The target is a bacterial DUF2267 domain-containing protein.

Target sequence: MLKIRKEQVEAFLPKTDEEIVEFIVKHLHEESPNLIERLPPESLREMVGNGVARARGHGLRRLEDLTAFVSIMFEIAPDFDEHEELRRVLRDDGVPADERMDRLFDSELDDAWEEVVRYRDPEARAGAWFPELKSGKD

Starting minibinder sequence: MRRRLRRIRNRIYRRILEFLLERIVEPFEADADDDDDDDDDDDDMSEDEIWDILFRRIEDIDDPRLEALADTDDIVDALLELIDDVEER

Predicted complex (target, then binder):
């Protein structure tokens, strides 16, 4: 009876970076307000926008993948994608971009995720959220 | 750590399903044309019931079912399957 085409539904997905950032900001407010409540709204939007750009640098495109990537940056570690084992998955040209986040959740990576939590670094946190900032000790 | 990552993904899937359904319902506005389009069959009252059932069903999805939906090719296909399930009842 209802005739709903996939293309009609796809048209409602956020498409521009502004739309995607607003979706993710709203998601974070609803799901993890304590992680972001101390941030000025404009700083939060900038952090989410930088997180989306970082995720796109890994080839991620789907809203669910971009949102998951940014959510992990807030909930677990902003530089999680620099861990050697996780980075290998994200850079693997043999894995389609739409499958990379699912591969990150694979059980064979449990030890890598534990290392990410154990060794998160406040300085790397700032550099991941704000790449213009010079952590600058070359 | 798998449980925490799984929960992150499940919350995202639920949010996107809700977001898409809200968008589908808004432009549909079956009531906006309720007094004139005498010529069609898709206005047989069940549309509003279908939307209500879908919103409640998405709110009530538990984690195991969200994980099963995440195995679908993409989130839009998952929503379309939910709609088909409601219409088949």

Every structure and binding outcome here comes from computation rather than experiment.

Problem: The starting binder is our reference until a design beats it. If L5W+I8Y+I24F were the only difference, would predicted binding remain the same?

Solution: No, it would decrease. In the binder's first helix, Trp5 trades Leu5's contacts with target Ile72 and Trp113 for others, including a hydrogen bond to Asp102. Tyr8 only grazes target Glu75, although Phe24 reaches additional residues. The rings may fit poorly, and we keep the reference.

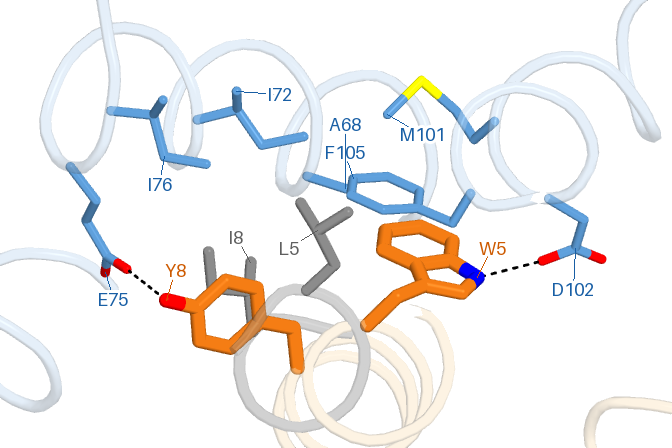
L5W+I8Y near target Ile72, Glu75, Asp102 and Phe105, with old side chains gray, new ones orange and target residues blue. In every panel, a dashed line is a polar contact in that particular model; the text goes by what most predictions agree on, which may be fewer bonds.

Problem: Does E18R+F19H+R23E impair predicted binding?

Solution: No, it is left about intact, and the reference stands. Binder Arg18 gains a salt bridge to target Glu30. His19 gives up target Pro14 but retains Phe23 and hydrogen-bonds to the Phe12 backbone. Binder position 23 touches target Phe12 with either charge. Gains and losses may cancel.

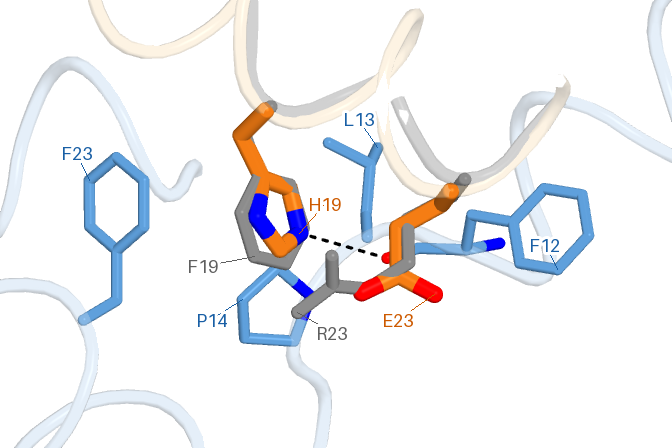
F19H+R23E beside target Phe12, Pro14 and Phe23.

Problem: Is R15S+E47L+E87K deleterious to predicted binding?

Solution: Yes, so we discard it. Binder Ser15 exchanges arginine's salt bridge to target Glu30 for a hydrogen bond to His27. The replacements at 47 and 87, in the second and fourth helices, both let go of target Leu2, and the binder shifts. We cannot separate these effects.

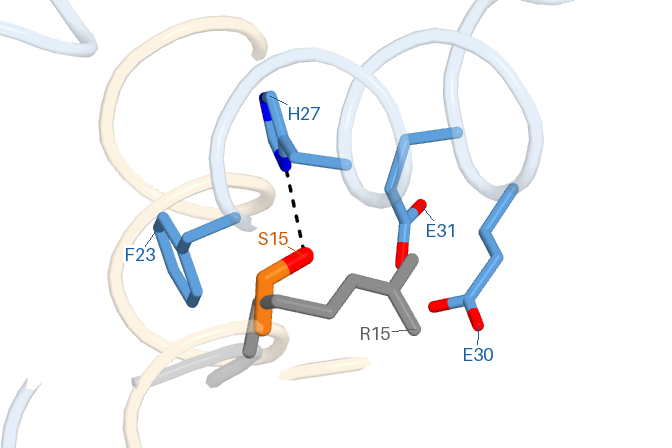
R15S with target Phe23, His27, Glu30 and Glu31.

Problem: What is the verdict on I16V+I24T+D44F?

Solution: Unfavourable, with far weaker predicted binding. The complex cannot be modelled reliably. In the reference, which we retain, Ile16 meets target Phe23, Leu63 and Glu64, Ile24 meets Val9 and Phe12, and the binder's loop residue Asp44 has no stable partner. Shrinking both isoleucines plausibly removes too much hydrophobic surface.

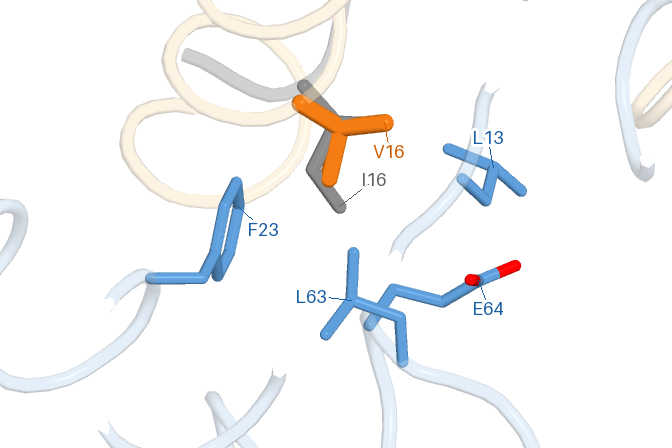
I16V among target Leu13, Phe23, Leu63 and Glu64.

Problem: With I12V+E18R+P27D, would predicted binding remain the same?

Solution: No, it would increase, and this design becomes the reference. Binder Val12 releases target His27 but keeps Glu64, Thr67 and Ala68. Asp27 rests against target Phe12, which proline only brushed, while Arg18 finds no lasting partner. Binder Ile8 also gains target Ile72 and Ile76. The helix may seat better, though no single replacement can claim the credit.

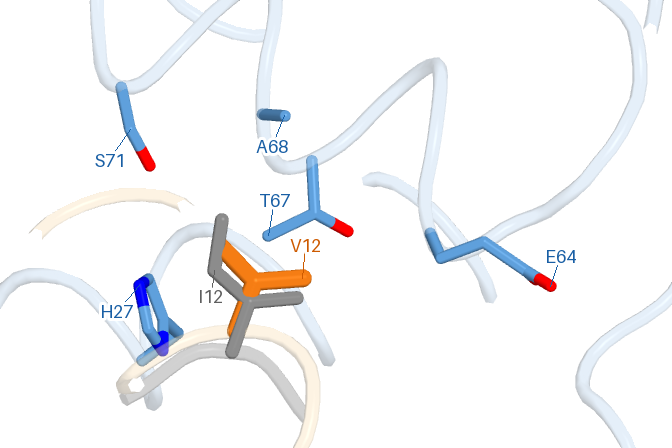
I12V near target His27, Glu64, Thr67 and Ala68.

Problem: Does I8L+R15N+I24P impair predicted binding?

Solution: Yes, severely, so the reference holds. Binder Pro24 loses isoleucine's contacts with target Ile4, Val9 and Phe12. Leu8 slips off target Ile76, and Asn15 swaps the Glu30 salt bridge for hydrogen bonds to His27 and Glu31. Proline may distort the helix: the binder moves, and its Leu20 also leaves target Phe12.

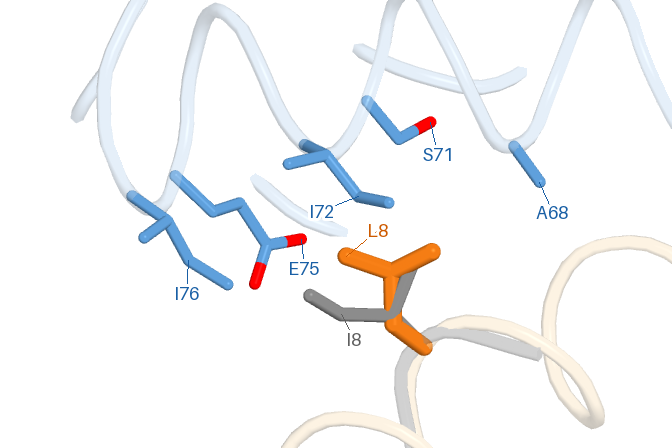
I8L beside target Ala68, Ile72, Glu75 and Ile76.

Problem: Is I8N+D74Y+V76N deleterious to predicted binding?

Solution: Yes, strongly; no dependable placement emerges, and we reject the design. In the reference, Ile8 lies against target Ile72, Glu75 and Ile76, Val76 against Lys6, Val9 and Glu10, and Asp74 pairs with Lys6. Polar asparagine probably substitutes poorly at these partly hydrophobic sites, and tyrosine cannot supply the salt bridge.

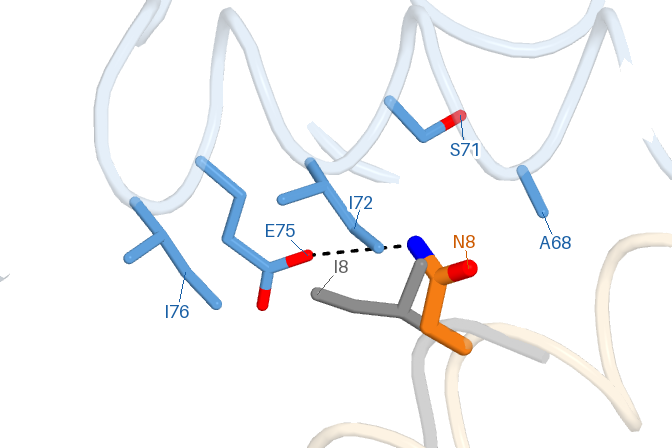
I8N near target Ile72, Glu75 and Ile76.

Problem: What is the verdict on R11E+R15K+D27T?

Solution: Neutral: predicted binding is essentially unchanged, and we keep the reference. Binder Glu11 turns a salt bridge with target Glu31 into a like-charge encounter, but Lys15 leaves Glu30 to pair with Glu31, perhaps compensating. Thr27 only skims target Phe12. This polar patch seems tolerant of rearrangement.

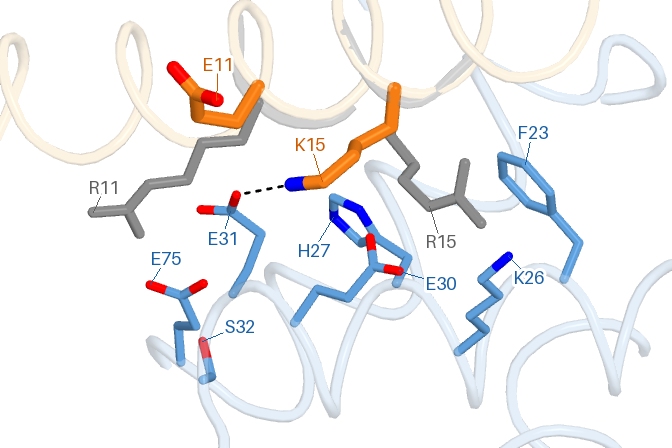
R11E+R15K near target His27, Glu30 and Glu31.

Problem: With L20K+D27Y+L80R, would predicted binding remain the same?

Solution: No, it would fall sharply, so none is kept. Binder Lys20 holds target Leu13 but loses Val9 and Phe12, and Arg80 abandons Ile4 and Lys6. Tyr27 adds target Ile4, yet the binder shifts. Positive charge probably suits neither the hydrophobic patch nor the neighbourhood of target Lys6.

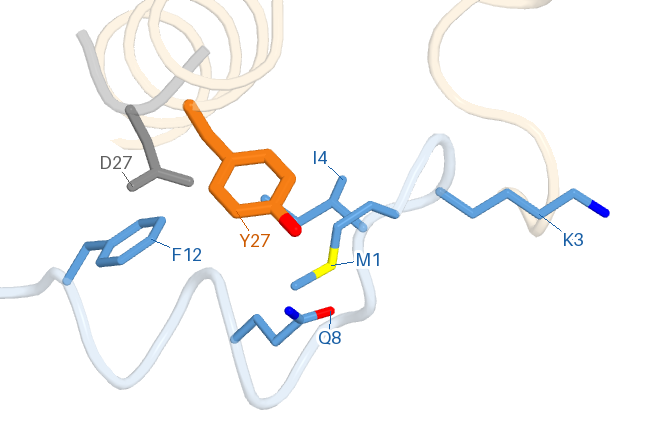
D27Y near target Ile4, Gln8 and Phe12.

Problem: Does R15S+F28Q+D77N impair predicted binding?

Solution: No, it improves it, and we adopt this design as the reference. Binder Ser15 hydrogen-bonds to target His27, while Arg18 takes up salt bridges with Glu30 and Glu31, and Glu22 with Lys26. Gln28 largely withdraws from target Leu2 and Ile4, and Asn77 replaces a salt bridge to Lys6 with a hydrogen bond. R15S also appeared in a weaker design, so context seems to matter; here it may make room for Arg18.

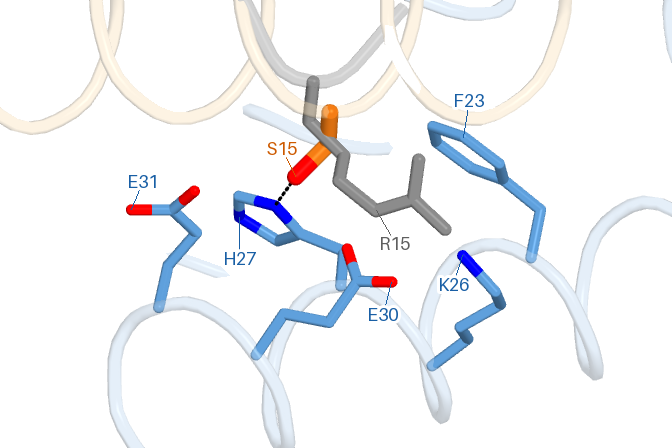
R15S with target Phe23, Lys26, His27 and Glu30.

Problem: Is E47W+L80D+E87M deleterious to predicted binding?

Solution: Yes, greatly, and the reference stays. Binder Trp47 still touches target Leu2, but Met87 loses both that contact and glutamate's hydrogen bond to its backbone. Asp80 loses target Lys6 despite their opposite charges. Since arginine also detached here, position 80 may need leucine's nonpolar bulk.

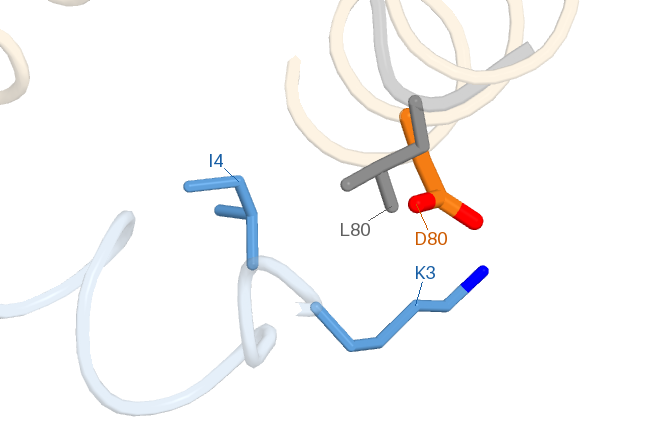
L80D near target Lys3 and Ile4, with the old binder superimposed on the new pose.

Problem: What is the verdict on I16V+R23D+E87F?

Solution: Unfavourable, with weaker predicted binding, so we set it aside. Binder Val16 retains target Phe23 and Leu63 but no longer reaches Glu64. Asp23 still meets target Phe12, and Phe87 meets Leu2 without the hydrogen bond. Both designs containing I16V lose ground, suggesting that isoleucine's extra carbon is useful.

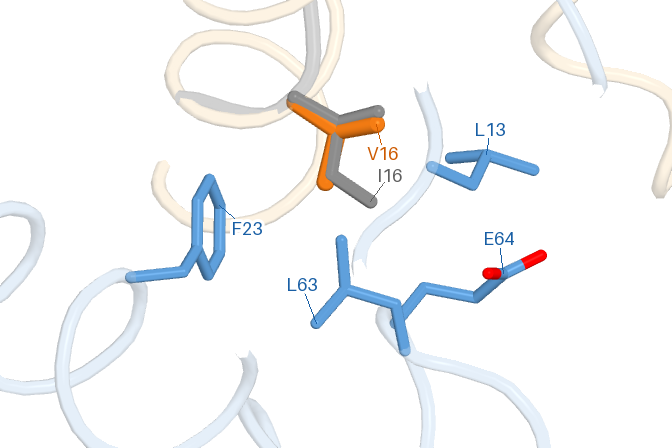
I16V beside target Phe23, Leu63 and Glu64.

Problem: With R18A+E47I+D73E, would predicted binding remain the same?

Solution: No, it would drop steeply, and the reference remains. Binder Ala18 forfeits the salt bridges to target Glu30 and Glu31, Ile47 leaves Leu2, and Glu73 loses aspartate's pairing with Lys6. Removing a positive charge from beside that acidic pair is plausibly costly, though it is not tested alone.

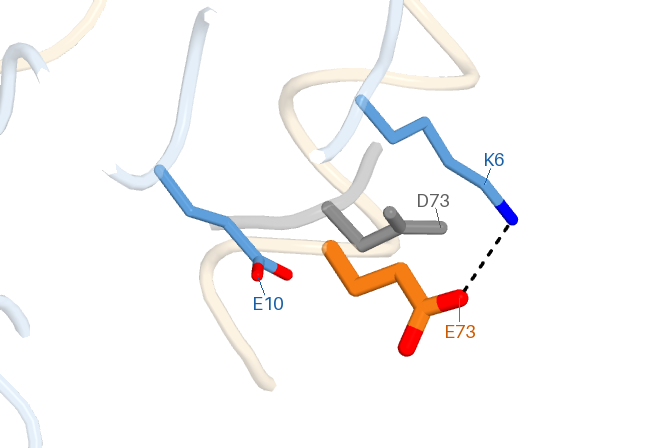
D73E near target Lys6 and Glu10.

Problem: Does L5Q+I8V+E87R impair predicted binding?

Solution: Yes, so we carry nothing forward. Binder Gln5 keeps target Phe105 and Trp113 but loses Ile72. Val8 touches target Ala68 instead of Ile72, Glu75 and Ile76, and Arg87 moves from target Leu2 to Met1. A more polar residue at 5 and a shorter one at 8 probably cover the Ile72 patch less well.

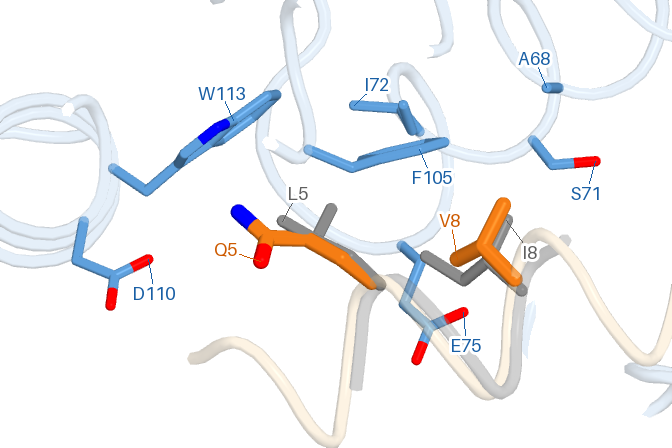
L5Q+I8V near target Ala68, Ile72, Phe105 and Trp113.

Problem: Is E47D+D73E+E87M deleterious to predicted binding?

Solution: No, it is roughly neutral, leaving the reference in place. Binder Asp47 releases target Leu2, but this time Met87 touches it and Glu73 preserves the salt bridge to Lys6. D73E and E87M each appeared in a much weaker design, so neither seems necessarily harmful; their companions may decide the result.

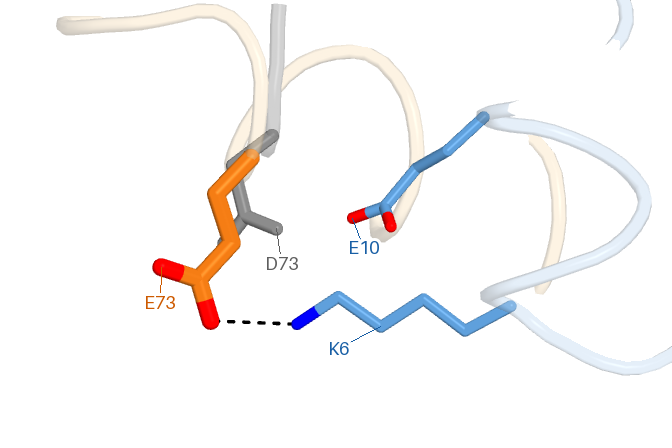
D73E with target Lys6 and Glu10.

Problem: What is the verdict on R2M+L20I+E22D?

Solution: Unfavourable, with much weaker predicted binding; the reference survives. Binder Met2 gains target Phe105 and Trp113 but sacrifices the Asp110 salt bridge, while Asp22 still pairs with Lys26. Ile20 loses target Phe12, and binder Ile24 loses target Val9. Isoleucine branches nearer the backbone than leucine, so shape may matter as much as hydrophobicity.

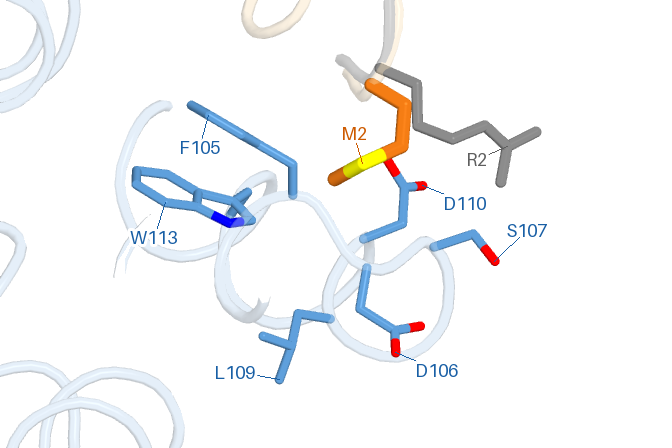
R2M near target Phe105, Ser107, Asp110 and Trp113.

Problem: With R11Q+L20V+D71G, would predicted binding remain the same?

Solution: No, it would decrease greatly, so we keep the reference. Binder Gln11 still touches target Glu31 but loses the salt bridge to Glu75, and Gly71 removes a faint loop contact. Val20 misses target Phe12, as lysine and isoleucine did. That shared loss points to Leu20, although it is never replaced alone.

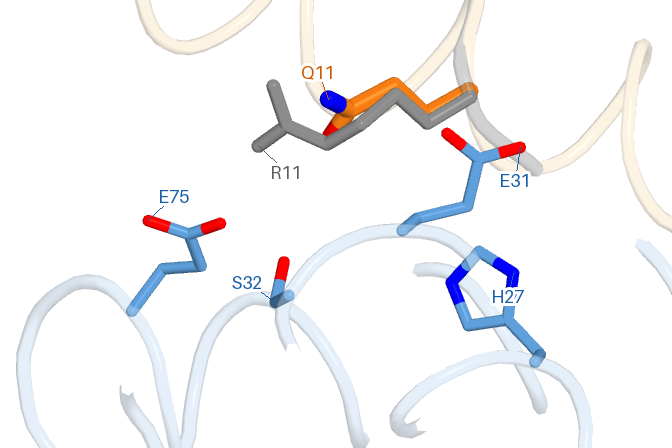
R11Q near target His27, Glu31 and Glu75.

Problem: Does W51L+T72N+I83W impair predicted binding?

Solution: Yes, severely, and it too is discarded. Binder Leu51 loses tryptophan's contact with target Leu2, Trp83 loses isoleucine's with Ile4, and Asn72 loses a backbone hydrogen bond to Glu64. Changing size at 51 and 83 may disturb how the binder's helices cradle the target's N-terminal segment.

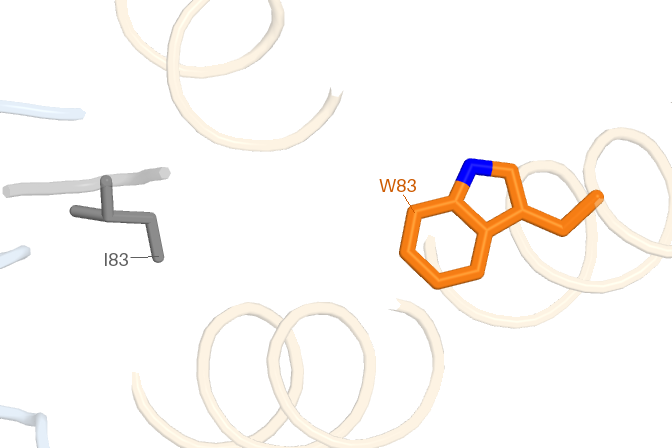
I83W, with the old binder superimposed on the new pose and no target residue near enough to draw.

The best design overall carries I12V+E18R+P27D and R15S+F28Q+D77N. Its modelled interface is confident, and it is predicted to bind far better than the starting binder.

Final sequence: MRRRLRRIRNRVYRSILRFLLERIVEDQEADADDDDDDDDDDDDMSEDEIWDILFRRIEDIDDPRLEALADTDDIVNALLELIDDVEER

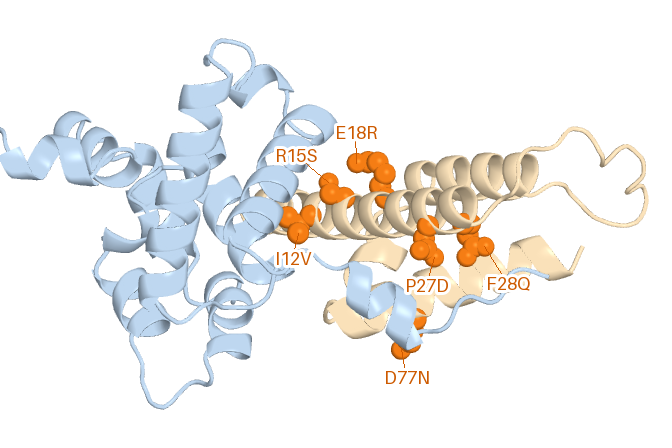
The final complex, with the target pale blue, the binder pale orange and side chains that differ from the start as orange spheres.

What does this target want? The predictions favor a long helix with closely fitted aliphatic side chains, though grouped replacements make each positional preference an inference. Binder Leu5 and Ile8 cover the patch around target Ile72, Val12 sits against Thr67 and Ala68, and Ile16 meets Phe23 and Leu63. Binder Leu20 and Ile24 cover target Val9 and Phe12. From the other helices, Trp51 and Ile83 hold target Leu2 and Ile4, while Val76 and Leu80 lie along Lys6.

Around this core, the predictions favor complementary polar partners: binder Arg18 for target Glu30 and Glu31, accompanied by a small Ser15 bonding to His27; Arg2 for Asp110; Glu22 for Lys26; and an acid at 73 with Asn77 for Lys6. Binder positions 11, 19, 23, 27, 47 and 87 tolerate some variation. The changes to avoid, on these predictions, are charged, polar or oversized residues in the hydrophobic core, proline at 24, shorter side chains at 8 or 16, and even conservative replacements of Leu20.